How can a binder cover exposed hydrocarbon while also satisfying the charges around it? This site on deoxyuridine 5'-triphosphate nucleotidohydrolase from flowering plants (Mesangiospermae) mixes leucine, proline and glycine with acidic and basic residues. Burying nonpolar surface is generally favorable, whereas polar groups that lose their water need new partners.

Here a nanobody is mutated one residue at a time, and each variant is compared with the baseline, the best design so far. All structures and effects below come from a model: plausible predictions, untested by experiment.

Target sequence: MAANGATENGSPGIQEPSLKVPKLSENGAAVDHHHLPLLKVKKLSQNAVLPSRASHLSAGYDLSSAAEGNVPARGKALIPTDLSIAIPEGTYARIAPRSGLAWKHSIDVGAGVIDADYRGPVGVILFNHSDVDFEVKPGDRIAQMIIERIMTPYVVEVGDLDSTVRGAGGFGSTGV

Starting nanobody: EVQLVESGGGLVQAGGSLRLSCVASGITVETAWLAWYRQPPGNERDWVATIWLERLYYADSVKGRFTVSRDNAKNTLYLQMNSLEPEDTATYYCWDELNGIWGQGTLVTVSS

Here is the predicted structure of the unmutated complex.
């Protein structure tokens, strides 16, 4: 799943930071939620299922198949989600296996880097490491998506690198 | 080796139509995950449309005006562009999502 940028001019799905999120009472020590980052999602067909987390502490958002499919024994398949996403700048989306599918059916995920400027359809590459075909039905949760903060510093070539205290840490003369 | 060669660009008046072609080699267009992108002068590349198996996806800015199709016998992807507007002026690229390959592009200029 390579990154492919697509621009949606005037998309009505893009929400302002000041979404109409009600403030909680002062006794709840609530923070105005209109500053929270958003995972913006557009369904590209009626079969698309919005990503959801199993609980409020889950790292991953379930991704569901939009189509019937088959991942051949010892083979691979590309499964459509019929979703387009906009993730916060400074992040990327990583597609990861679901533990149940990995353990019970030897289903693995290939590739899975979605850049923040990609607006095309999201697809999931599944590998099947077993000897039995794996059937996929519309709506099946086939992977999860994790939104990760990253840095992308400029690349600078240097002739040498700085010394570190760790590199010199075998000497007792410098104390502690 | 995968290669993608675009053609069919040119100068066209607003309201006109144009069909772009992307001839592929090293892949089978029928089963490939292919896309059209465009890069307006001085701007970033924008996603236009994607075709994969029987699935067609379009950016909102072109929906209803542009149509993607393919000719499996010629291993060629097409972009039919109708009701062209000056804002459609760009270099149009064919993209193979799974192999990470761009074509060299074809210039479309839409005049008022």
């Amino acid at each position: 799943m390579a990154a492919n940028g697509a621009t949606e001019n005037g998309s009505p799905g893009i929400q302002e930071p000041s979404l109409k999120v009600p403030k909680l009472s002062e006794n709840g020590a609530a923070v105005d939620h209109h500053h929270l980052p958003l995972l913006k999602v557009k369904k590209l067909s009626q079969n698309a299922v919005l990503p959801s987390r199993a609980s409020h502490l889950s790292a991953g958002y379930d991704l569901s198949s939009a189509a019937e499919g088959n991942v051949p024994a010892r083979g691979k398949a590309l499964i459509p989600t019929d979703l387009s996403i906009a993730i916060p700048e400074g992040t990327y989306a990583r597609i990861a296996p679901r533990s149940g599918l990995a353990w019970k059916h030897s289903i693995d995920v290939g590739a899975g880097v979605i850049d923040a400027d990609y607006r095309g359809p999201v697809g999931v590459i599944l590998f099947n490491h077993s000897d039995v075909d794996f059937e996929v039905k519309p709506g099946d949760r086939i992977a999860q998506m994790i939104i990760e903060r990253i840095m992308t510093p400029y690349v600078v070539e240097v002739g040498d690198l700085d010394s570190t205290v760790r590199g010199a840490g075998g000497f007792g003369s410098t104390g502690v | 080796e995968v290669q993608l060669v675009e053609s069919g660009g040119g100068l066209v008046q607003a309201g006109g139509s144009l069909r772009l072609s992307c001839v592929a080699s090293g892949i089978t267009v029928e089963t490939a995950w292919l896309a059209w992108y465009r890069q307006p002068p001085g701007n970033e590349r924008d996603w236009v449309a994607t075709i994969w198996l029987e699935r067609l996806y379009y950016a909102d800015s072109v929906k209803g005006r542009f149509t993607v199709s393919r000719d499996n016998a010629k291993n060629t992807l097409y972009l039919q562009m109708n009701s062209l507007e000056p804002e459609d002026t760009a270099t149009y690229y064919c993209w193979d999502e799974l192999n990470g390959i761009w074509g060299q592009g074809t210039l479309v200029t839409v005049s008022s």

Residues are numbered sequentially along each chain, not by an antibody scheme, and every mutation is in the binder.

The first variant, p.Glu97Gln, neutralizes a CDR3 glutamate that touches and hydrogen-bonds to target Asn4. Predicted affinity is about the same, so the baseline stays. The pose shifts, and the glutamine lies against target Tyr118, perhaps trading one contact for another of similar worth.

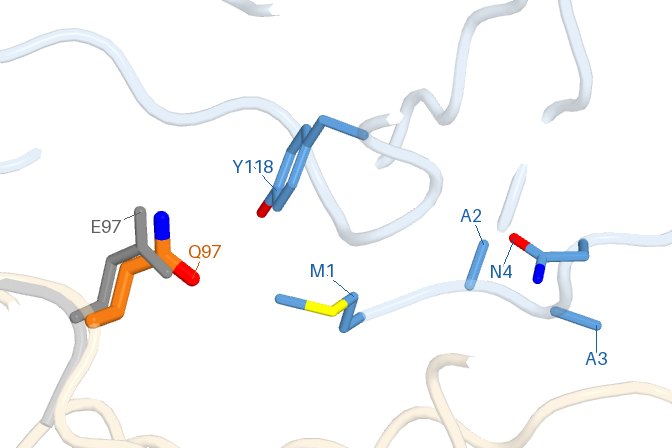
Mutation p.Glu97Gln, with the old side chain gray, the new one orange, and target Met1 through Asn4 and Tyr118 blue. The close-ups each come from a single predicted structure, whose polar contacts are dashed; the text follows the consensus of the predictions, so the two can differ.

In CDR1, p.Trp33Phe shrinks an aromatic side chain that covers target Leu78, Pro121 and Gly123. Computed binding goes down. Phenylalanine still meets the leucine and proline but misses the glycine, suggesting that the patch needs the breadth of tryptophan's indole.

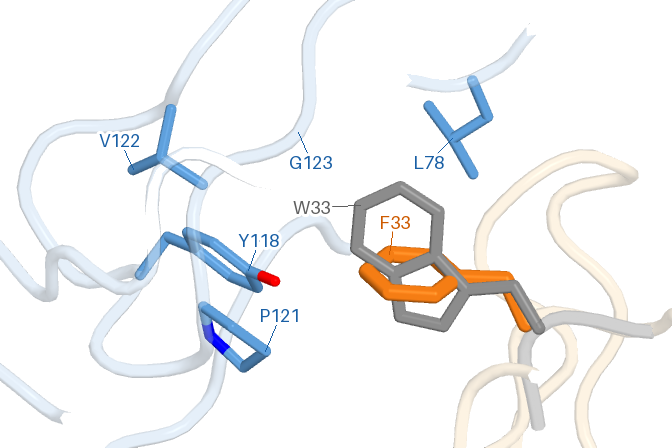
Mutation p.Trp33Phe beside target Leu78, Pro121 and Gly123.

The CDR2 mutation p.Trp52Tyr replaces a ring resting on target Leu78 and Pro80. Predicted affinity rises, and this variant becomes the baseline. Tyrosine leaves the proline but stays against the leucine and hydrogen-bonds to its backbone, while binder Arg55 gains a hydrogen bond to the backbone of target Ala66. The new bonds or the fit of a smaller ring could be responsible.

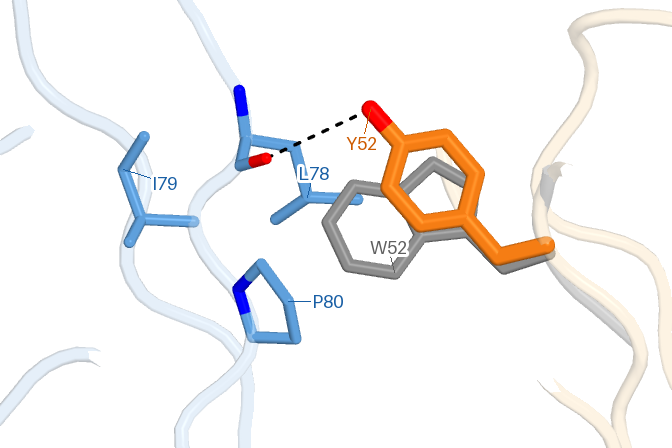
Mutation p.Trp52Tyr with target Leu78, Ile79 and Pro80.

With Tyr52 carried forward, p.Trp33Ile puts a branched aliphatic group where the indole spans target Leu78, Pro121 and Gly123. The modelled interaction gets far weaker. The nanobody can no longer be placed reliably, so there are no new contacts to interpret, though hydrophobicity alone appears insufficient here.

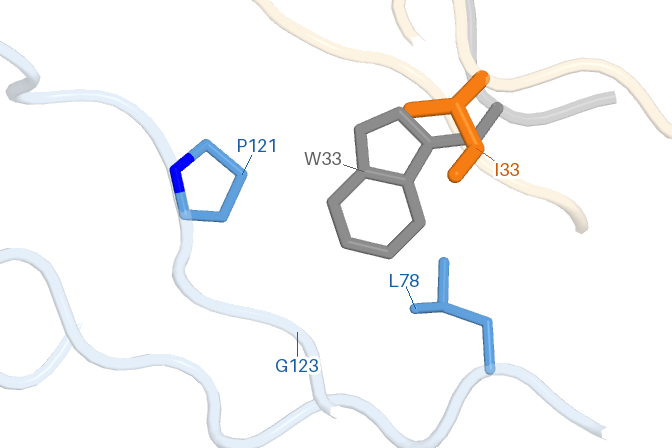
Mutation p.Trp33Ile with target Leu78, Pro121 and Gly123.

The variant p.Trp33Val offers those same target residues a still smaller side chain. Predicted affinity is far lower than the baseline's. In a shifted pose, valine only grazes target Leu78, binder Leu98 loses contact with that leucine, and binder Arg55 loses its backbone hydrogen bond. The indole probably helps seat the neighboring loops as well as covering its own patch.

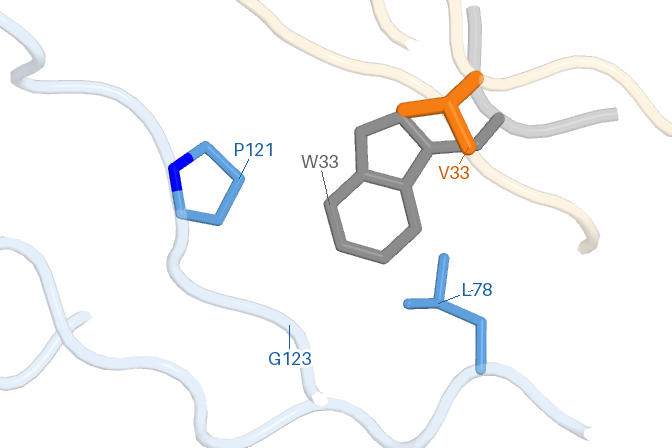
Mutation p.Trp33Val with target Leu78, Pro121 and Gly123.

Next, p.Thr50Trp enlarges a small CDR2 residue that touches target Pro121. Computed binding goes down. The tryptophan reaches target Tyr118, Gly120 and Pro121, but the nanobody moves. Binder Trp47 gains a hydrogen bond to the backbone of target Arg119 while losing the proline, and the links from binder Arg55 to target Ala66 and binder Leu98 to target Leu78 disappear. The added bulk seems to cost its neighbors more than it contributes.

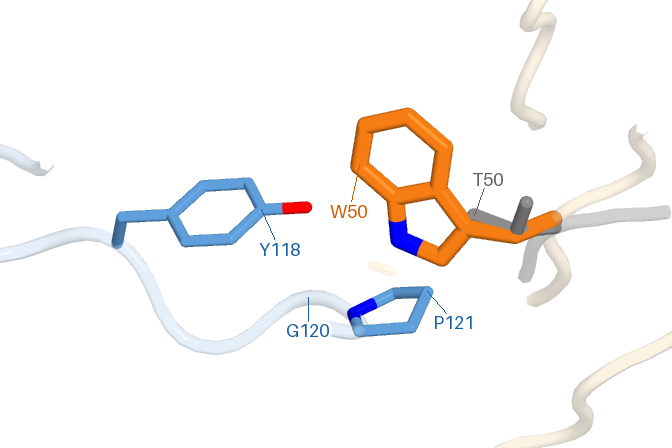
Mutation p.Thr50Trp beside target Tyr118, Gly120 and Pro121.

The mutation p.Ala32Ser adds a hydroxyl to a CDR1 residue with no lasting hold on the target. Predicted affinity is essentially unchanged, and alanine stays. Serine finds no consistent partner either, which likely explains the indifference.

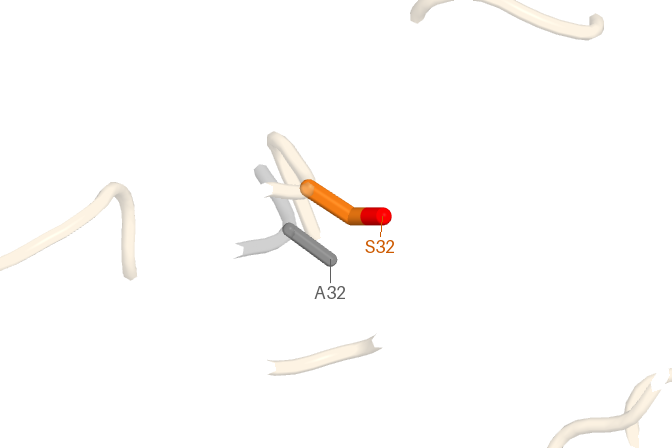
Mutation p.Ala32Ser, with no target residue near enough to draw.

In CDR2, p.Arg55Phe replaces an arginine that forms a salt bridge with target Asp82, lies against Pro80 and hydrogen-bonds to the Ala66 backbone. Predicted affinity falls sharply. Phenylalanine touches target Ala67 and Pro80, but nonpolar contact apparently cannot make up for the lost charge pairing and hydrogen bonding.

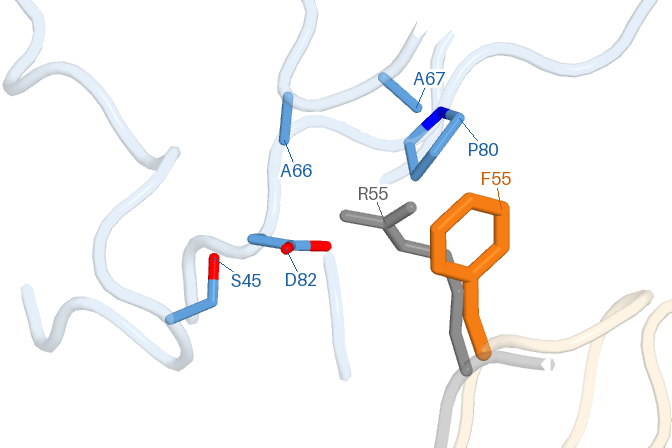
Mutation p.Arg55Phe among target Ala66, Ala67, Pro80 and Asp82.

With p.Arg55Thr, a short polar residue replaces the same arginine beside target Ala66, Pro80 and Asp82. Computed binding goes down steeply. The model settles on no trustworthy arrangement, so any explanation rests on chemistry: threonine has neither arginine's reach nor its positive charge.

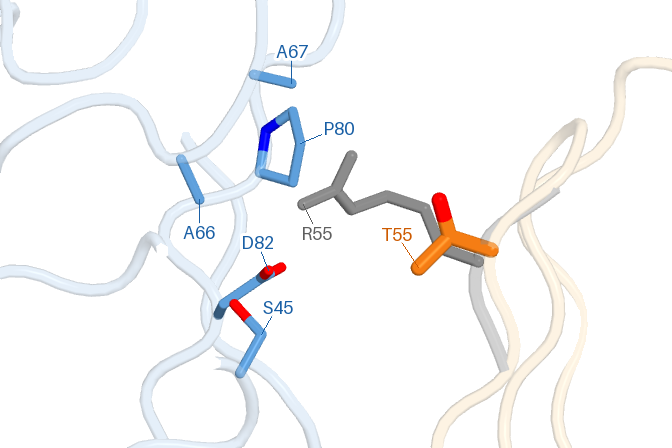
Mutation p.Arg55Thr with target Ala66, Pro80 and Asp82.

The variant p.Tyr52Phe removes the hydroxyl from the tyrosine that touches target Leu78 and bonds to its backbone. The modelled interaction is about as strong as before, and the baseline keeps tyrosine. Phenylalanine holds the leucine contact without the hydrogen bond, suggesting that the earlier gain owes more to ring size and fit than to that bond.

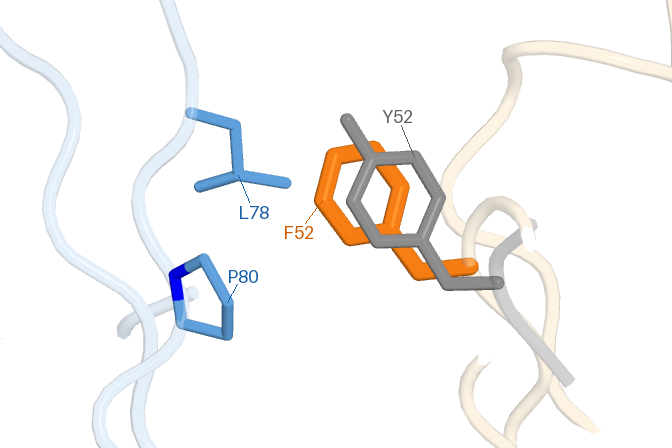
Mutation p.Tyr52Phe beside target Leu78 and Pro80.

Further along CDR2, p.Tyr57Val replaces a residue that contacts target Leu44, Asp82 and Pro121 and hydrogen-bonds to the aspartate. Predicted affinity is lower. Valine keeps the leucine and proline but loses the aspartate. Binder Tyr52 now bonds to that aspartate and touches target Pro80 and Pro121, while both it and binder Leu98 leave target Leu78. This rearrangement seems to fill one gap by opening another.

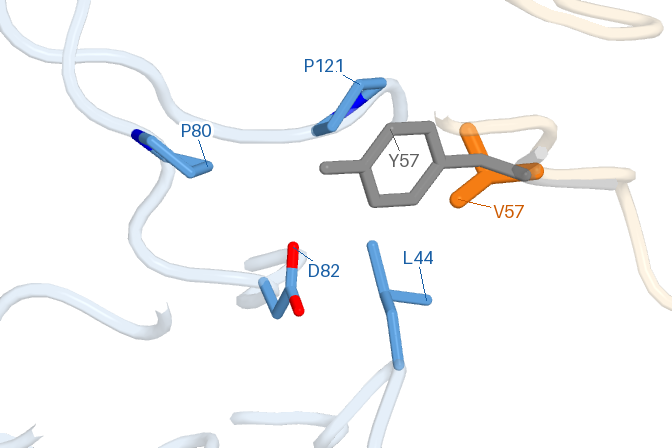
Mutation p.Tyr57Val among target Leu44, Pro80, Asp82 and Pro121.

The mutation p.Glu97Gln now returns on the Tyr52 baseline, where the glutamate has no persistent target contact. Computed binding goes up, making this variant the baseline. The pose shifts, and glutamine both touches and hydrogen-bonds to target Tyr118, although binder Arg55 releases target Ala66 and binder Leu98 releases target Leu78.

Why does the same mutation behave differently? Earlier, it gives up target Asn4 and gains no hydrogen bond. Here the glutamate has no partner to lose and the amide finds one, which plausibly tips the balance.

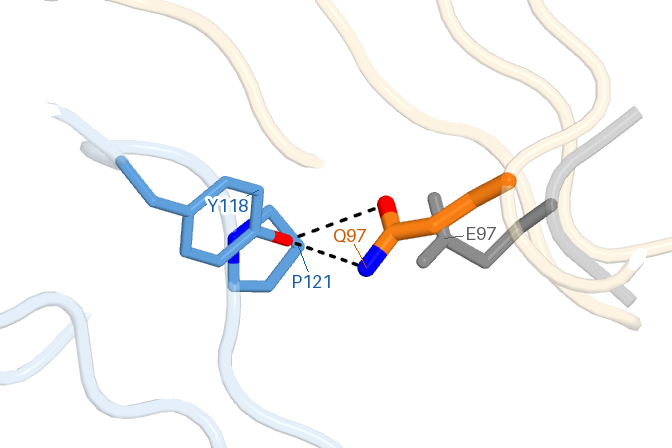
Mutation p.Glu97Gln beside target Tyr118 and Pro121.

On the baseline carrying Tyr52 and Gln97, p.Gln97Phe swaps the amide bonded to target Tyr118 for an aromatic ring. The modelled interaction gets weaker. The nanobody repositions, with phenylalanine against target Met1, Ala3 and Leu78, apparently a poor exchange for the tyrosine contact and its hydrogen bond.

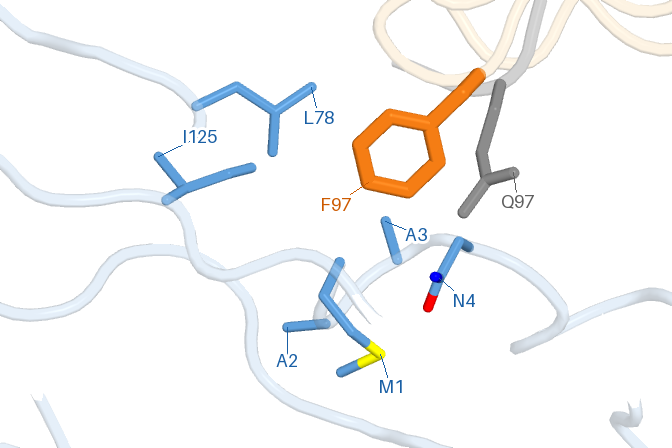
Mutation p.Gln97Phe with target Met1, Ala3 and Leu78, the old binder overlaid on the new pose.

The variant p.Arg55Tyr puts a hydroxyl-bearing ring where arginine still touches target Pro80 and pairs with Asp82. Predicted affinity falls a long way. In an altered pose, tyrosine meets target Ala67 and Pro80, and binder Leu98 regains target Leu78. Because this baseline already lacks the bond to target Ala66, the missing salt bridge is the likeliest cause.

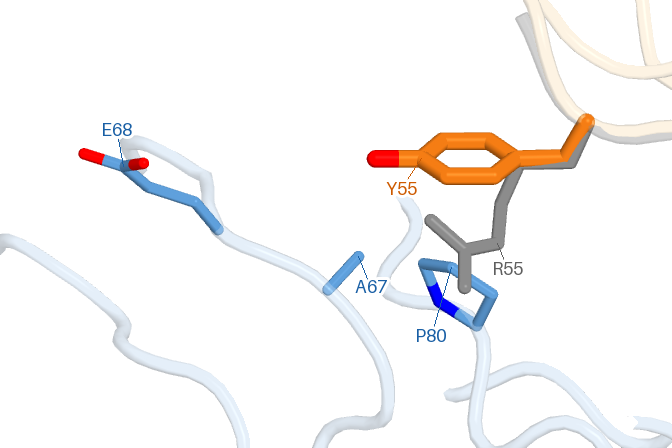
Mutation p.Arg55Tyr with target Ala67, Glu68 and Pro80, the old binder overlaid on the new pose.

With p.Tyr57Ala, a methyl group replaces the side chain that lies against target Leu44, Asp82 and Pro121 and bonds to the aspartate. Computed binding goes down. Alanine retains the leucine and proline as the pose shifts, and binder Trp33 picks up target Val122. Binder Tyr52 again abandons target Leu78, touching Pro80 and bonding to Asp82 instead. As with valine, a neighbor seems unable to compensate fully for the missing tyrosine.

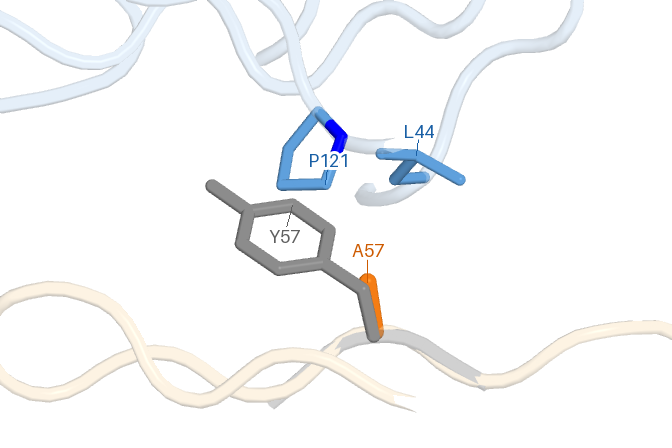
Mutation p.Tyr57Ala with target Leu44 and Pro121, the old binder overlaid on the new pose.

The best design carries p.Trp52Tyr and p.Glu97Gln. Its predicted affinity is far higher than the starting nanobody's, and its interface is modelled with confidence.

Final nanobody: EVQLVESGGGLVQAGGSLRLSCVASGITVETAWLAWYRQPPGNERDWVATIYLERLYYADSVKGRFTVSRDNAKNTLYLQMNSLEPEDTATYYCWDQLNGIWGQGTLVTVSS

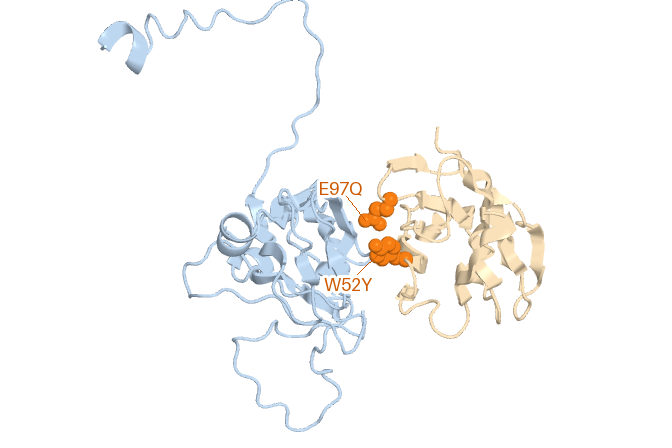
The whole final complex, with the target pale blue, the binder pale orange, and the mutated side chains Tyr52 and Gln97 as orange spheres.

Against this target, the predictions favor well-fitted rings on the nonpolar surface and specific partners for the polar groups. Binder position 33 does best with a broad tryptophan across target Leu78, Pro121 and Gly123, while position 52 prefers a single aromatic ring, tyrosine or phenylalanine, against target Leu78. Target Asp82 is best served by a salt bridge from binder Arg55 together with a hydrogen bond from binder Tyr57, whose ring also covers target Leu44 and Pro121. With binder Tyr52 in place, a neutral glutamine at 97 is favored as a partner for target Tyr118.

The binder's compact Thr50 fits against target Pro121. In the framework, Trp47 lies along target Arg119, Gly120 and Pro121, and binder Asp60 pairs with target Lys42, although no variant tests either framework residue.

The predictions argue most strongly against aliphatic replacements for binder Trp33 and uncharged replacements for Arg55. They also disfavor phenylalanine at 33 or 97, tryptophan's bulk at 50, and small side chains at 57.